# Antibody variants against a helix and its flanks on Psb28

The surface covered by this antibody Fv consisted of a helix near the target's C-terminus, the loop running out of that helix, and a neighbouring strand from earlier in the chain. The target was the photosystem II reaction center protein Psb28 from Cyanidioschyzon merolae.

Target sequence: MASIQFIQGVDEDIIPTVRLTRSRDGQTGTAVFRFVQPKLLQQQGEITGMYMIDEEGEIVTREVQAKFVNGQPQIIEALYVMKNAQAWERFMRFMNRYAEAKGLSFQRS

Starting Fv: VH: QVQLVQSGAEVKKPGASVKVSCKASGYTITDHDMHWVRQAPGQGLEWMGRISPDNGGTKYAPRLQDRVTMTRDTSTSTVYMELSSLRSEDTAVYYCAREGFLGFDYWGQGTTVTVSS VL: DVVMTQSPLSLPVTLGQPASISCKSSQSLLNSDGFQLLNWFQQRPGQSPRRLIYWASYRASGVPDRFSGSGSGTDFTLKISRVEAEDVGVYYCMQSLEDPFTFGQGTRLEIK

This is the structural model for those sequences.
């Protein structure tokens, strides 16, 4: 079952918004995940990565930032950069599984 | 699991209105747009419009915009489609369909509306 | 409105043989994020439509790998590598780039 974790073994239950962009030649892409008030913010420890886990293993990004509102961390944003078509295709298999499992919505912009 | 359950079949006379409901379960309805699509007997699919559940905003197909109204009741996880000034060509099966991240991922069972004099 | 044109409208196929369905749009379906907003649905007799393909070429969960989608811009294709009896039904393409969303006319697949 597909899941996202910030701490290994602990699923993040908050459903993020996701913005995907793919280059015209299909060789690169980016995904920006935004979690509003994730359960993780109530736990101790530093966030050092975001783990995208499915039956094929895990995908990791270290580009994770906390955003503060009124001095309290309220939002976690994660950036995953896909530098080649293989990374993109692997990521899309994860996203397909995750979106179905968690009911992720499409953002119109 | 996600389910969309629609109200039962309706028989109406020309000039009347019909209101079809679509009750969602297994997810938070404000997270997904809900679309309505109809299919006349033996015909293809026609998009009628959508409702954006987070703010109640709607977009209707231009052919129907003078006669269609879509609403939601978040407390009962239900969306509604109302079509007024019914004509015989409005005889169709009406479907609700949820817009997921990856397209229309769940469809209701359909509601048959028959308009006859 | 974006016009979606499917061909053929009727497609009799022998079991085990390939099938191919064309869908052409009156304008490019490429969005600003780099995705082709072309969808394929299957409607089996007496059933609601179900999702087969999204973003022109990605199979939905639970869809057999004998189904594949391809194409870009204005020209799109759905292929079934080996038709099975359960594939009988009507296949629709739909664009989701611009309001109003629009469907092709449908292609009725039958076993001969």
């Amino acid at each position: 079952m597909a899941s996202i974790q910030f701490i290994q073994g602990v699923d993040e239950d908050i459903i993020p918004t996701v913005r995907l962009t793919r280059s015209r030649d299909g060789q690169t892409g980016t995904a920006v995940f935004r979690f509003v008030q994730p359960k993780l913010l109530q736990q101790q420890g530093e966030i050092t990565g975001m783990y995208m886990i499915d039956e094929e293993g895990e995908i990791v990004t270290r580009e994770v930032q906390a955003k503060f509102v009124n001095g309290q961390p309220q939002i976690i944003e994660a950036l995953y950069v896909m530098k080649n078509a293989q990374a993109w295709e692997r990521f899309m298999r994860f996203m397909n599984r995750y979106a179905e499992a968690k009911g992720l919505s499409f953002q119109r912009s | 699991q996600v389910q969309l359950v629609q109200s039962g079949a309706e028989v109406k006379k020309p000039g009347a209105s019909v209101k079809v409901s679509c009750k969602a379960s297994g997810y938070t309805i404000t997270d997904h747009d809900m679309h309505w699509v109809r299919q006349a007997p033996g015909q293809g699919l026609e998009w009628m419009g959508r409702i954006s559940p987070d703010n109640g905003g709607t977009k209707y197909a231009p052919r129907l915009q003078d006669r269609v109204t879509m609403t939601r009741d978040t407390s009962t996880s239900t969306v509604y489609m109302e079509l007024s000034s019914l004509r015989s060509e409005d005889t169709a099966v009406y479907y609700c369909a949820r817009e997921g991240f990856l397209g229309f991922d769940y469809w209701g069972q359909g509601t048959t509306v028959t308009v006859s004099s | 409105d974006v016009v979606m044109t499917q061909s053929p409208l009727s497609l009799p196929v022998t079991l085990g043989q390939p099938a191919s369905i064309s869908c052409k749009s009156s304008q490019s379906l490429l969005n600003s994020d780099g995705f082709q907003l072309l969808n394929w649905f299957q409607q089996r007799p007496g059933q609601s439509p179900r999702r087969l393909i999204y973003w022109a070429s990605y199979r939905a969960s639970g869809v057999p790998d004998r189904f594949s989608g391809s194409g870009s811009g204005t020209d799109f294709t759905l292929k079934i590598s080996r038709v099975e009896a359960e594939d009988v039904g009507v296949y629709y393409c739909m664009q989701s780039l611009e309001d109003p969303f629009t469907f092709g006319q449908g292609t009725r697949l039958e076993i001969k």

All structures and all shifts in binding came from computation, with nothing measured at the bench. Binder residues carry H: or L: for the heavy or light chain and are numbered sequentially along each, while target residues have no prefix. Each mutant was built on, and ranked against, the best design up to that point, called the parent.

## CDR-L2 and the tip of CDR-H3

L:R59S, in CDR-L2, was predicted to be probably deleterious and was set aside. It exchanged a long cationic side chain for a small polar one, but neither parent nor mutant could be placed reliably on the target, so no contact explained the result.

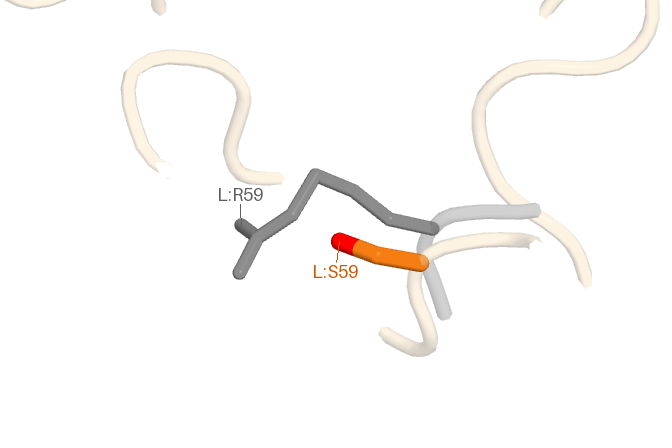
The L:R59S site, with no target residue near enough to draw; close-ups show the old side chain in gray, the new one in orange and target residues in blue. Here and below, any dashes link polar atoms that lie close in one sampled model; a bond that most other predictions lack is treated as absent in the text.

The CDR-H3 pair H:F101H and H:L102F was also predicted to bind worse, again with some doubt. One replacement made a ring more polar, and the other turned an aliphatic side chain aromatic. The binding mode remained uncertain, and the starting design stayed the parent.

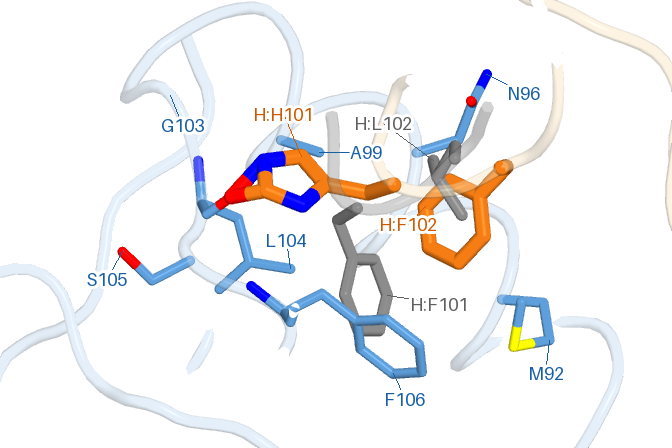
H:F101H and H:L102F with target Met92, Asn96, Ala99 and Gly103 through Phe106.

H:L102F alone was predicted to bind far better and became the parent. The complex now had a well-defined arrangement, with H:Phe102 lying against Met92, Met95 and Ala99 on the helix. Flexible methionines accommodate aromatic rings well, and phenylalanine presumably filled this patch more fully than leucine could. By comparison, H:F101H appeared to have cancelled that benefit in the preceding mutant.

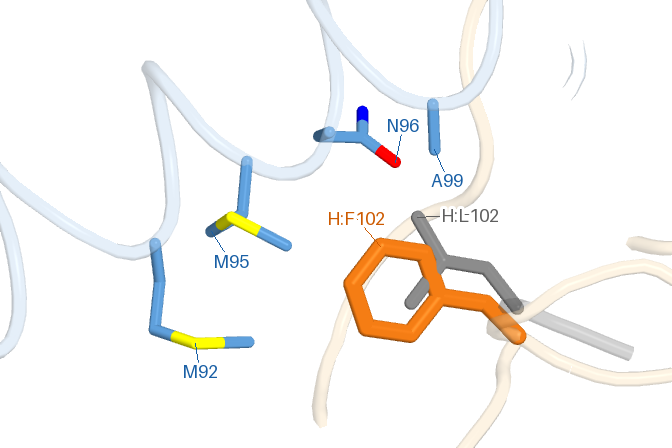
H:L102F beside target Met92, Met95, Asn96 and Ala99.

## Around Trp88, Glu100 and the C-terminal loop

Combining H:D31S in CDR-H1 with L:F35L in CDR-L1 was predicted to be beneficial, and both were carried forward. H:Ser31 kept the aspartate's backbone hydrogen bond to Ser105 while shedding its charge. L:Phe35 had rested against Leu20, Thr21, Arg22 and Trp88, whereas the leucine reached only Trp88. Meanwhile L:Tyr58 gained packing and a hydrogen bond with Glu89. The smaller side chain may have let the light chain settle against the helix, although the two replacements were not tested separately.

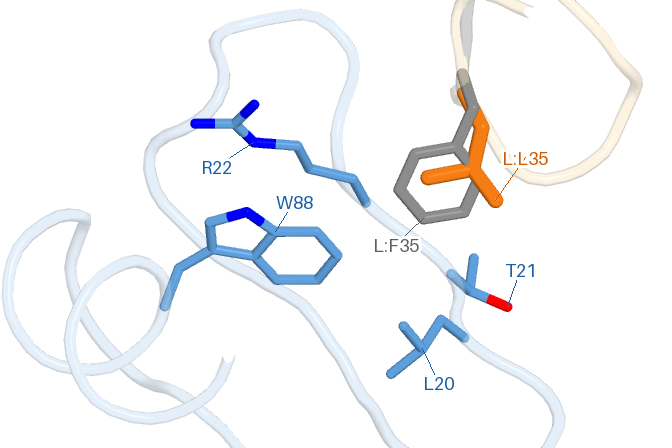
L:F35L with target Leu20, Thr21, Arg22 and Trp88.

H:H35Q, in CDR-H1, was predicted to be neutral and was not kept. Histidine and glutamine each only grazed Arg108. Elsewhere, Glu100 exchanged its hydrogen bond with L:Ser61 for one with H:Tyr106, apparently an even trade.

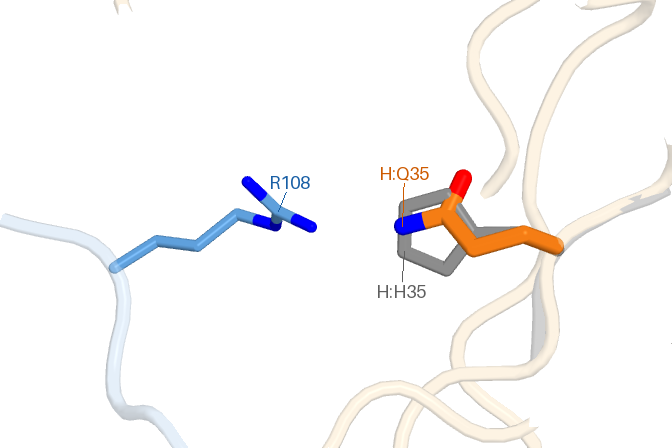
H:H35Q near target Arg108.

The mutant carrying H:R50E in CDR-H2 and L:Y58M in CDR-L2 was predicted to bind far worse. H:Arg50 had sat close to the similarly charged Arg108, and glutamate turned that contact into a salt bridge, though H:Asp33 lost its own bridge to the same arginine. L:Tyr58 had hydrogen-bonded to Arg22, Trp88 and Glu89, while methionine offered only nonpolar contact with Trp88 and Met92. L:Leu35 also came away from Trp88. Losing the tyrosine's polar network seemed the likelier cost, but the pair could not establish that.

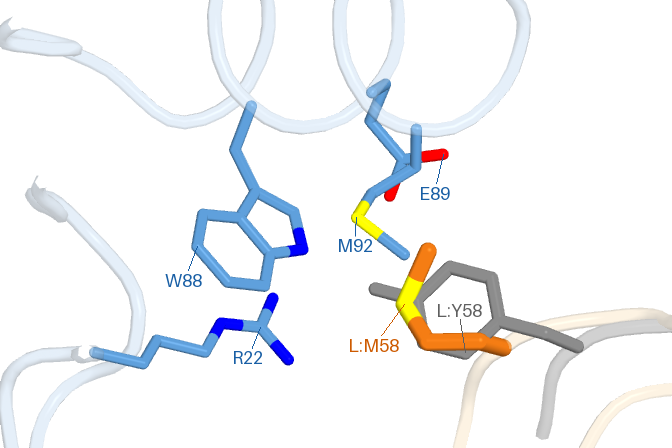
L:Y58M among target Arg22, Trp88, Glu89 and Met92.

With H:R50D and the CDR-L2 replacement L:S61Y, the Fv was predicted to bind slightly better, and this became the parent. The short aspartate hardly reached Arg108 but removed a positive charge beside it. That relief was perhaps partly offset, because H:Lys59 now lay near Arg108 and the H:Asp33 salt bridge disappeared. L:Tyr61 gave up the serine's hydrogen bond to Glu100 and lay against Arg97 and Glu100 instead. New hydrogen bonds joined H:Tyr106 to Glu100 and the L:Arg59 backbone to Asn96. Either replacement could have supplied the small gain.

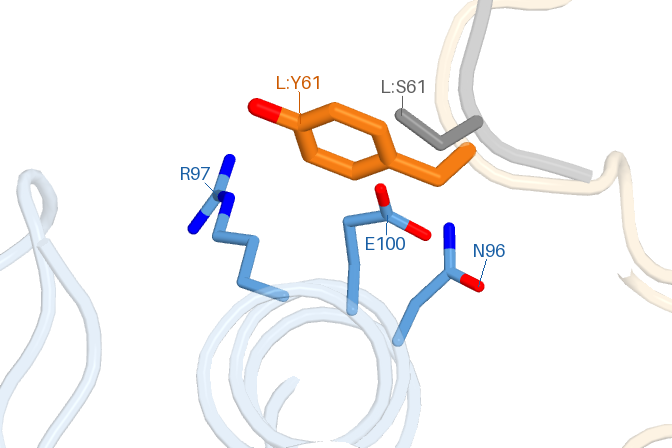
L:S61Y alongside target Asn96, Arg97 and Glu100.

## The strand and the loop after the helix

L:D33E with L:L35V, both in CDR-L1, was predicted to be slightly deleterious. Glutamate preserved the aspartate's salt bridge to Arg19 and its main-chain hydrogen bond with Arg22, and added contact with Leu20 and Thr21. Valine, shorter than leucine, no longer reached Trp88, and L:Tyr54 slipped off Met92. The lost hydrophobic contact on the helix may have just outweighed the additions on the strand.

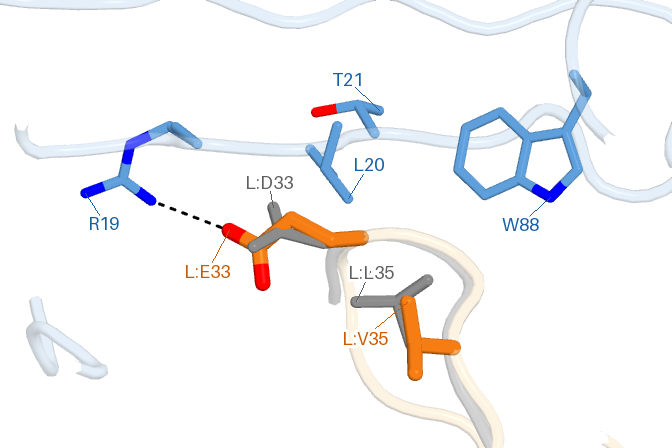
L:D33E and L:L35V with target Arg19, Leu20, Thr21 and Trp88.

Far worse binding was predicted for H:H32V in CDR-H1 together with H:G100I in CDR-H3. Valine touched Leu104 and Ser105 but could not reproduce the histidine's hydrogen bond to the Gly103 backbone. Isoleucine put a branched side chain against Gly103 and Leu104, where glycine had only skimmed the loop. Next door, H:Phe101 lost Val18 and its main-chain hydrogen bond with Leu104, picking up Asn96 and Ala99 on the helix. This suggested that added bulk had displaced CDR-H3, though losing the histidine may also have mattered.

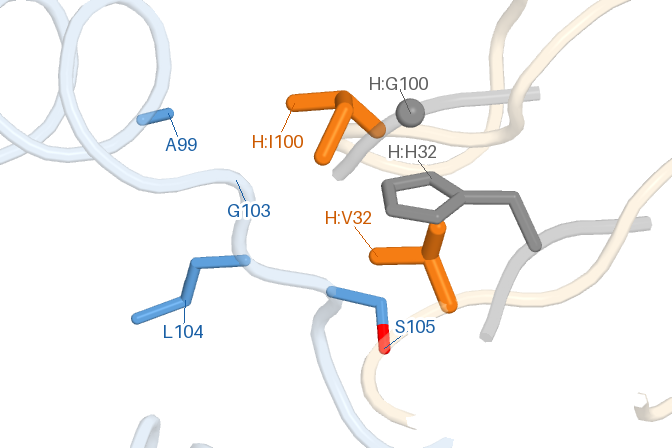
H:H32V and H:G100I with target Ala99, Gly103, Leu104 and Ser105.

## The C-terminal end of the helix

L:Y61K, paired with L:D99Q in CDR-L3, was predicted to bind worse. Lysine might have been expected to suit Glu100, yet it touched that residue without forming a salt bridge and lost the tyrosine's contact with Arg97. Glu100 paired with L:Arg51 instead. L:Gln99 gave up the aspartate's marginal contact with Arg108, so the cost could have arisen at either site.

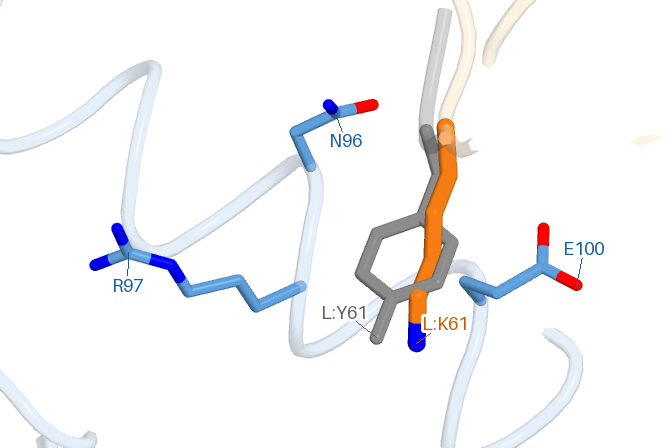
L:Y61K beside target Asn96, Arg97 and Glu100.

The single replacement L:Y61T was predicted to be deleterious. Threonine hydrogen-bonded to Asn96 and Glu100, but the contact with Arg97 went, as did the bonds from H:Tyr106 to Glu100 and from the L:Arg59 backbone to Asn96. With this position isolated, the likely reading was that a broad ring across Arg97 and Glu100, with the neighbouring bonds it supported, was worth more than a small residue's direct hydrogen bonds.

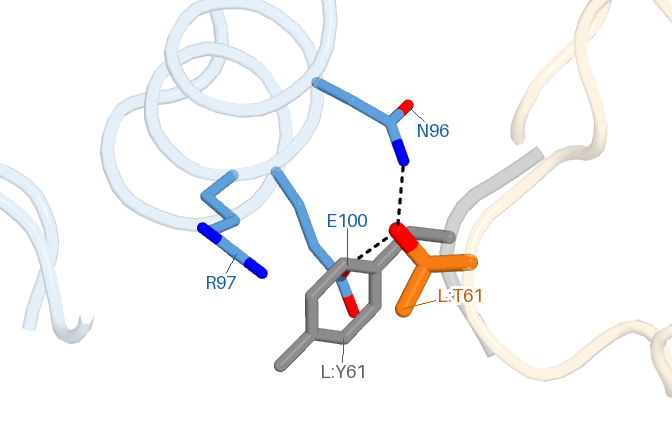
L:Y61T with target Asn96, Arg97 and Glu100.

H:D33T in CDR-H1 and L:Y54Q in the framework were together predicted to be neutral, leaving the parent unchanged. H:Asp33 had been only at the fringe of Arg108, so threonine had little to lose. Glutamine, however, gave up the tyrosine's contacts with Met92 and Asn96, including a hydrogen bond to the latter. New interactions may have compensated: H:Phe102 with Asn96, L:Trp55 with Phe106, and a salt bridge from L:Arg51 to Glu100.

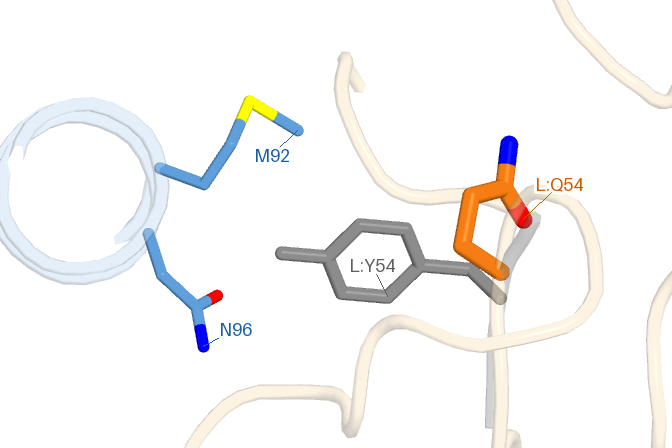
L:Y54Q near target Met92 and Asn96.

Introducing H:P53H in CDR-H2 along with the reversion L:Y61S gave a mutant predicted to bind worse. The proline had made no lasting contact, and histidine merely brushed Gln107. Serine recovered its hydrogen bond to Glu100 but lost the ring's packing, and the H:Tyr106 and L:Arg59 hydrogen bonds disappeared again. The resemblance to the threonine mutant pointed to the missing tyrosine, without excluding a cost from removing the proline.

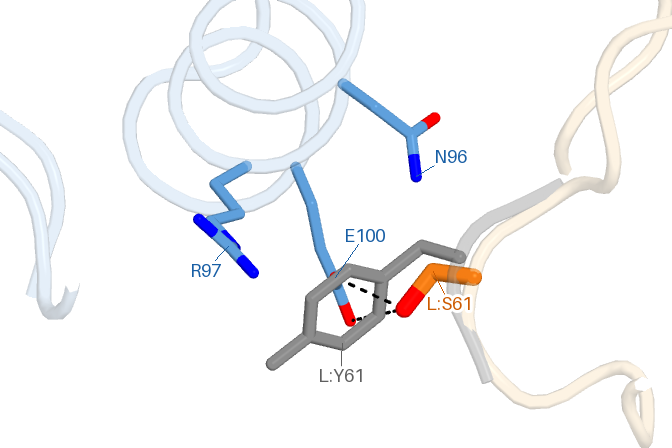
L:Y61S next to target Asn96, Arg97 and Glu100.

## The hydrophobic centre and its polar rim

H:F101Q with L:D33N was predicted to be strongly deleterious. In the parent, H:Phe101 sat where strand, helix and loop met, touching Val18, Leu20, Met95, Leu104, Ser105 and Phe106. Glutamine was probably a poor match for so nonpolar a pocket, while asparagine removed the charge that had paired with Arg19. The mutant had no dependable binding mode, so the two effects could not be disentangled.

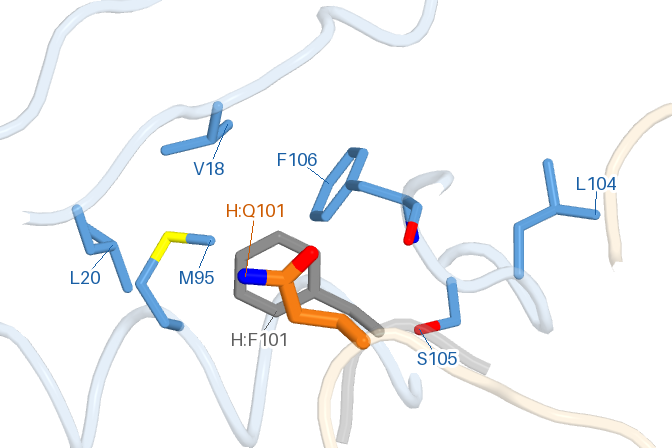
H:F101Q among target Val18, Leu20, Met95, Leu104, Ser105 and Phe106.

The combination of H:E99D in CDR-H3 and L:D33H was likewise predicted to bind far worse. H:Glu99 had lain against Phe106 and formed a salt bridge with Arg108, and L:Asp33 had bridged to Arg19. Shortening one acid and removing the other may have loosened both sides of the interface, but the modelled complex was too uncertain to show the new contacts.

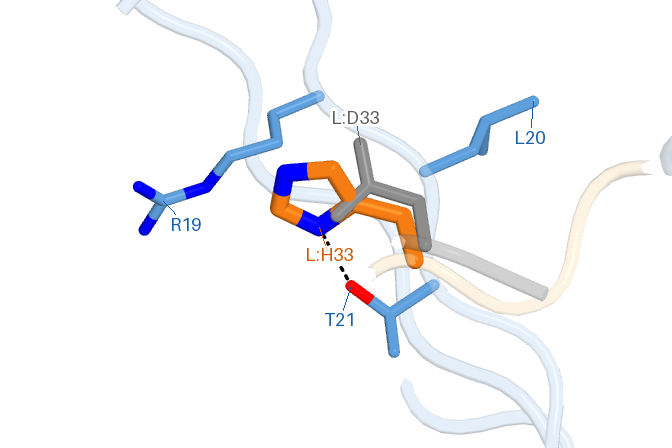
L:D33H beside target Arg19, Leu20 and Thr21.

Exchanging two CDR-L2 tyrosines through L:Y58Q and L:Y61L was predicted to make binding far worse. Glutamine, although polar, retained only contact with Met92 and none of the hydrogen bonds to Arg22, Trp88 and Glu89. Leucine reached Glu100 but not Arg97. L:Leu35, L:Tyr54 and L:Arg59 also lost contacts along the helix, as though the two rings had helped seat the light chain there.

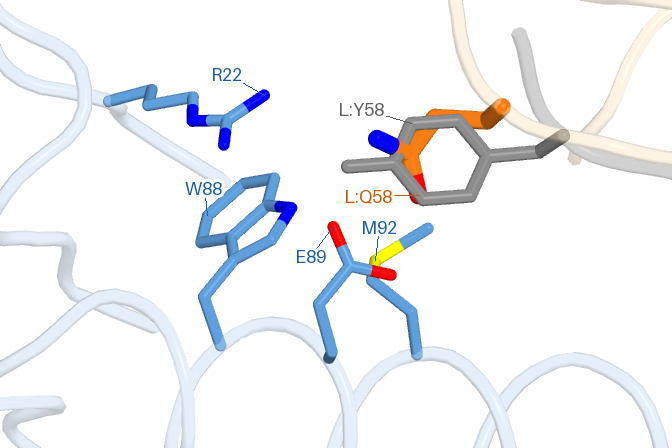
L:Y58Q with target Arg22, Trp88, Glu89 and Met92.

On its own, L:D33Y was predicted to bind worse. Tyrosine kept the main-chain bond with Arg22, lay against Arg19, Thr21 and Ser109, and hydrogen-bonded to the Ser109 backbone. It could not keep the salt bridge to Arg19, which suggested that charge pairing counted for more here than added surface.

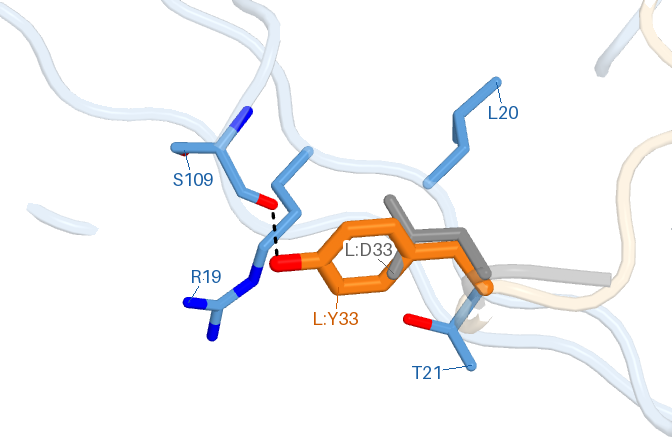
L:D33Y with target Arg19, Leu20, Thr21 and Ser109.

## The interface as a whole

The highest-ranked design carried H:D31S, H:R50D, H:L102F, L:F35L and L:S61Y. It was predicted to bind far better than the starting Fv, through a confidently modelled interface.

Final Fv: VH: QVQLVQSGAEVKKPGASVKVSCKASGYTITSHDMHWVRQAPGQGLEWMGDISPDNGGTKYAPRLQDRVTMTRDTSTSTVYMELSSLRSEDTAVYYCAREGFFGFDYWGQGTTVTVSS VL: DVVMTQSPLSLPVTLGQPASISCKSSQSLLNSDGLQLLNWFQQRPGQSPRRLIYWASYRAYGVPDRFSGSGSGTDFTLKISRVEAEDVGVYYCMQSLEDPFTFGQGTRLEIK

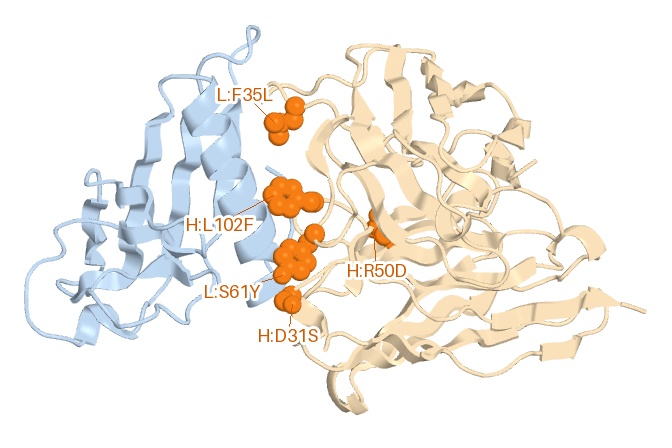
The final complex, with the target in pale blue, the binder in pale orange and side chains that differ from the start as orange spheres.

The predictions favored an aromatic CDR-H3 tip, with H:Phe101 in the pocket between strand, helix and loop, and H:Phe102 on Met92, Met95 and Ala99. The latter gave the clearest gain attributable to one replacement. They also favored a tyrosine toward each end of that helical stretch: L:Tyr58 bonding to Arg22, Trp88 and Glu89, and L:Tyr61 covering Arg97 and Glu100. Acids suited the flanking arginines, with L:Asp33 at Arg19 and H:Glu99 at Arg108, while L:Leu35 reached Trp88 and H:Gly100 left room beside the loop. The evidence for L:Tyr58, H:Glu99, L:Leu35 and H:Gly100 came only from paired replacements.

H:His35, H:Asp33 and L:Tyr54 tolerated the changes tried. What the predictions argued against was polarity in the central pocket, bulk next to the Gly103–Leu104 backbone, smaller side chains in place of L:Tyr58 and L:Tyr61, and trading the salt bridge to Arg19 for extra packing.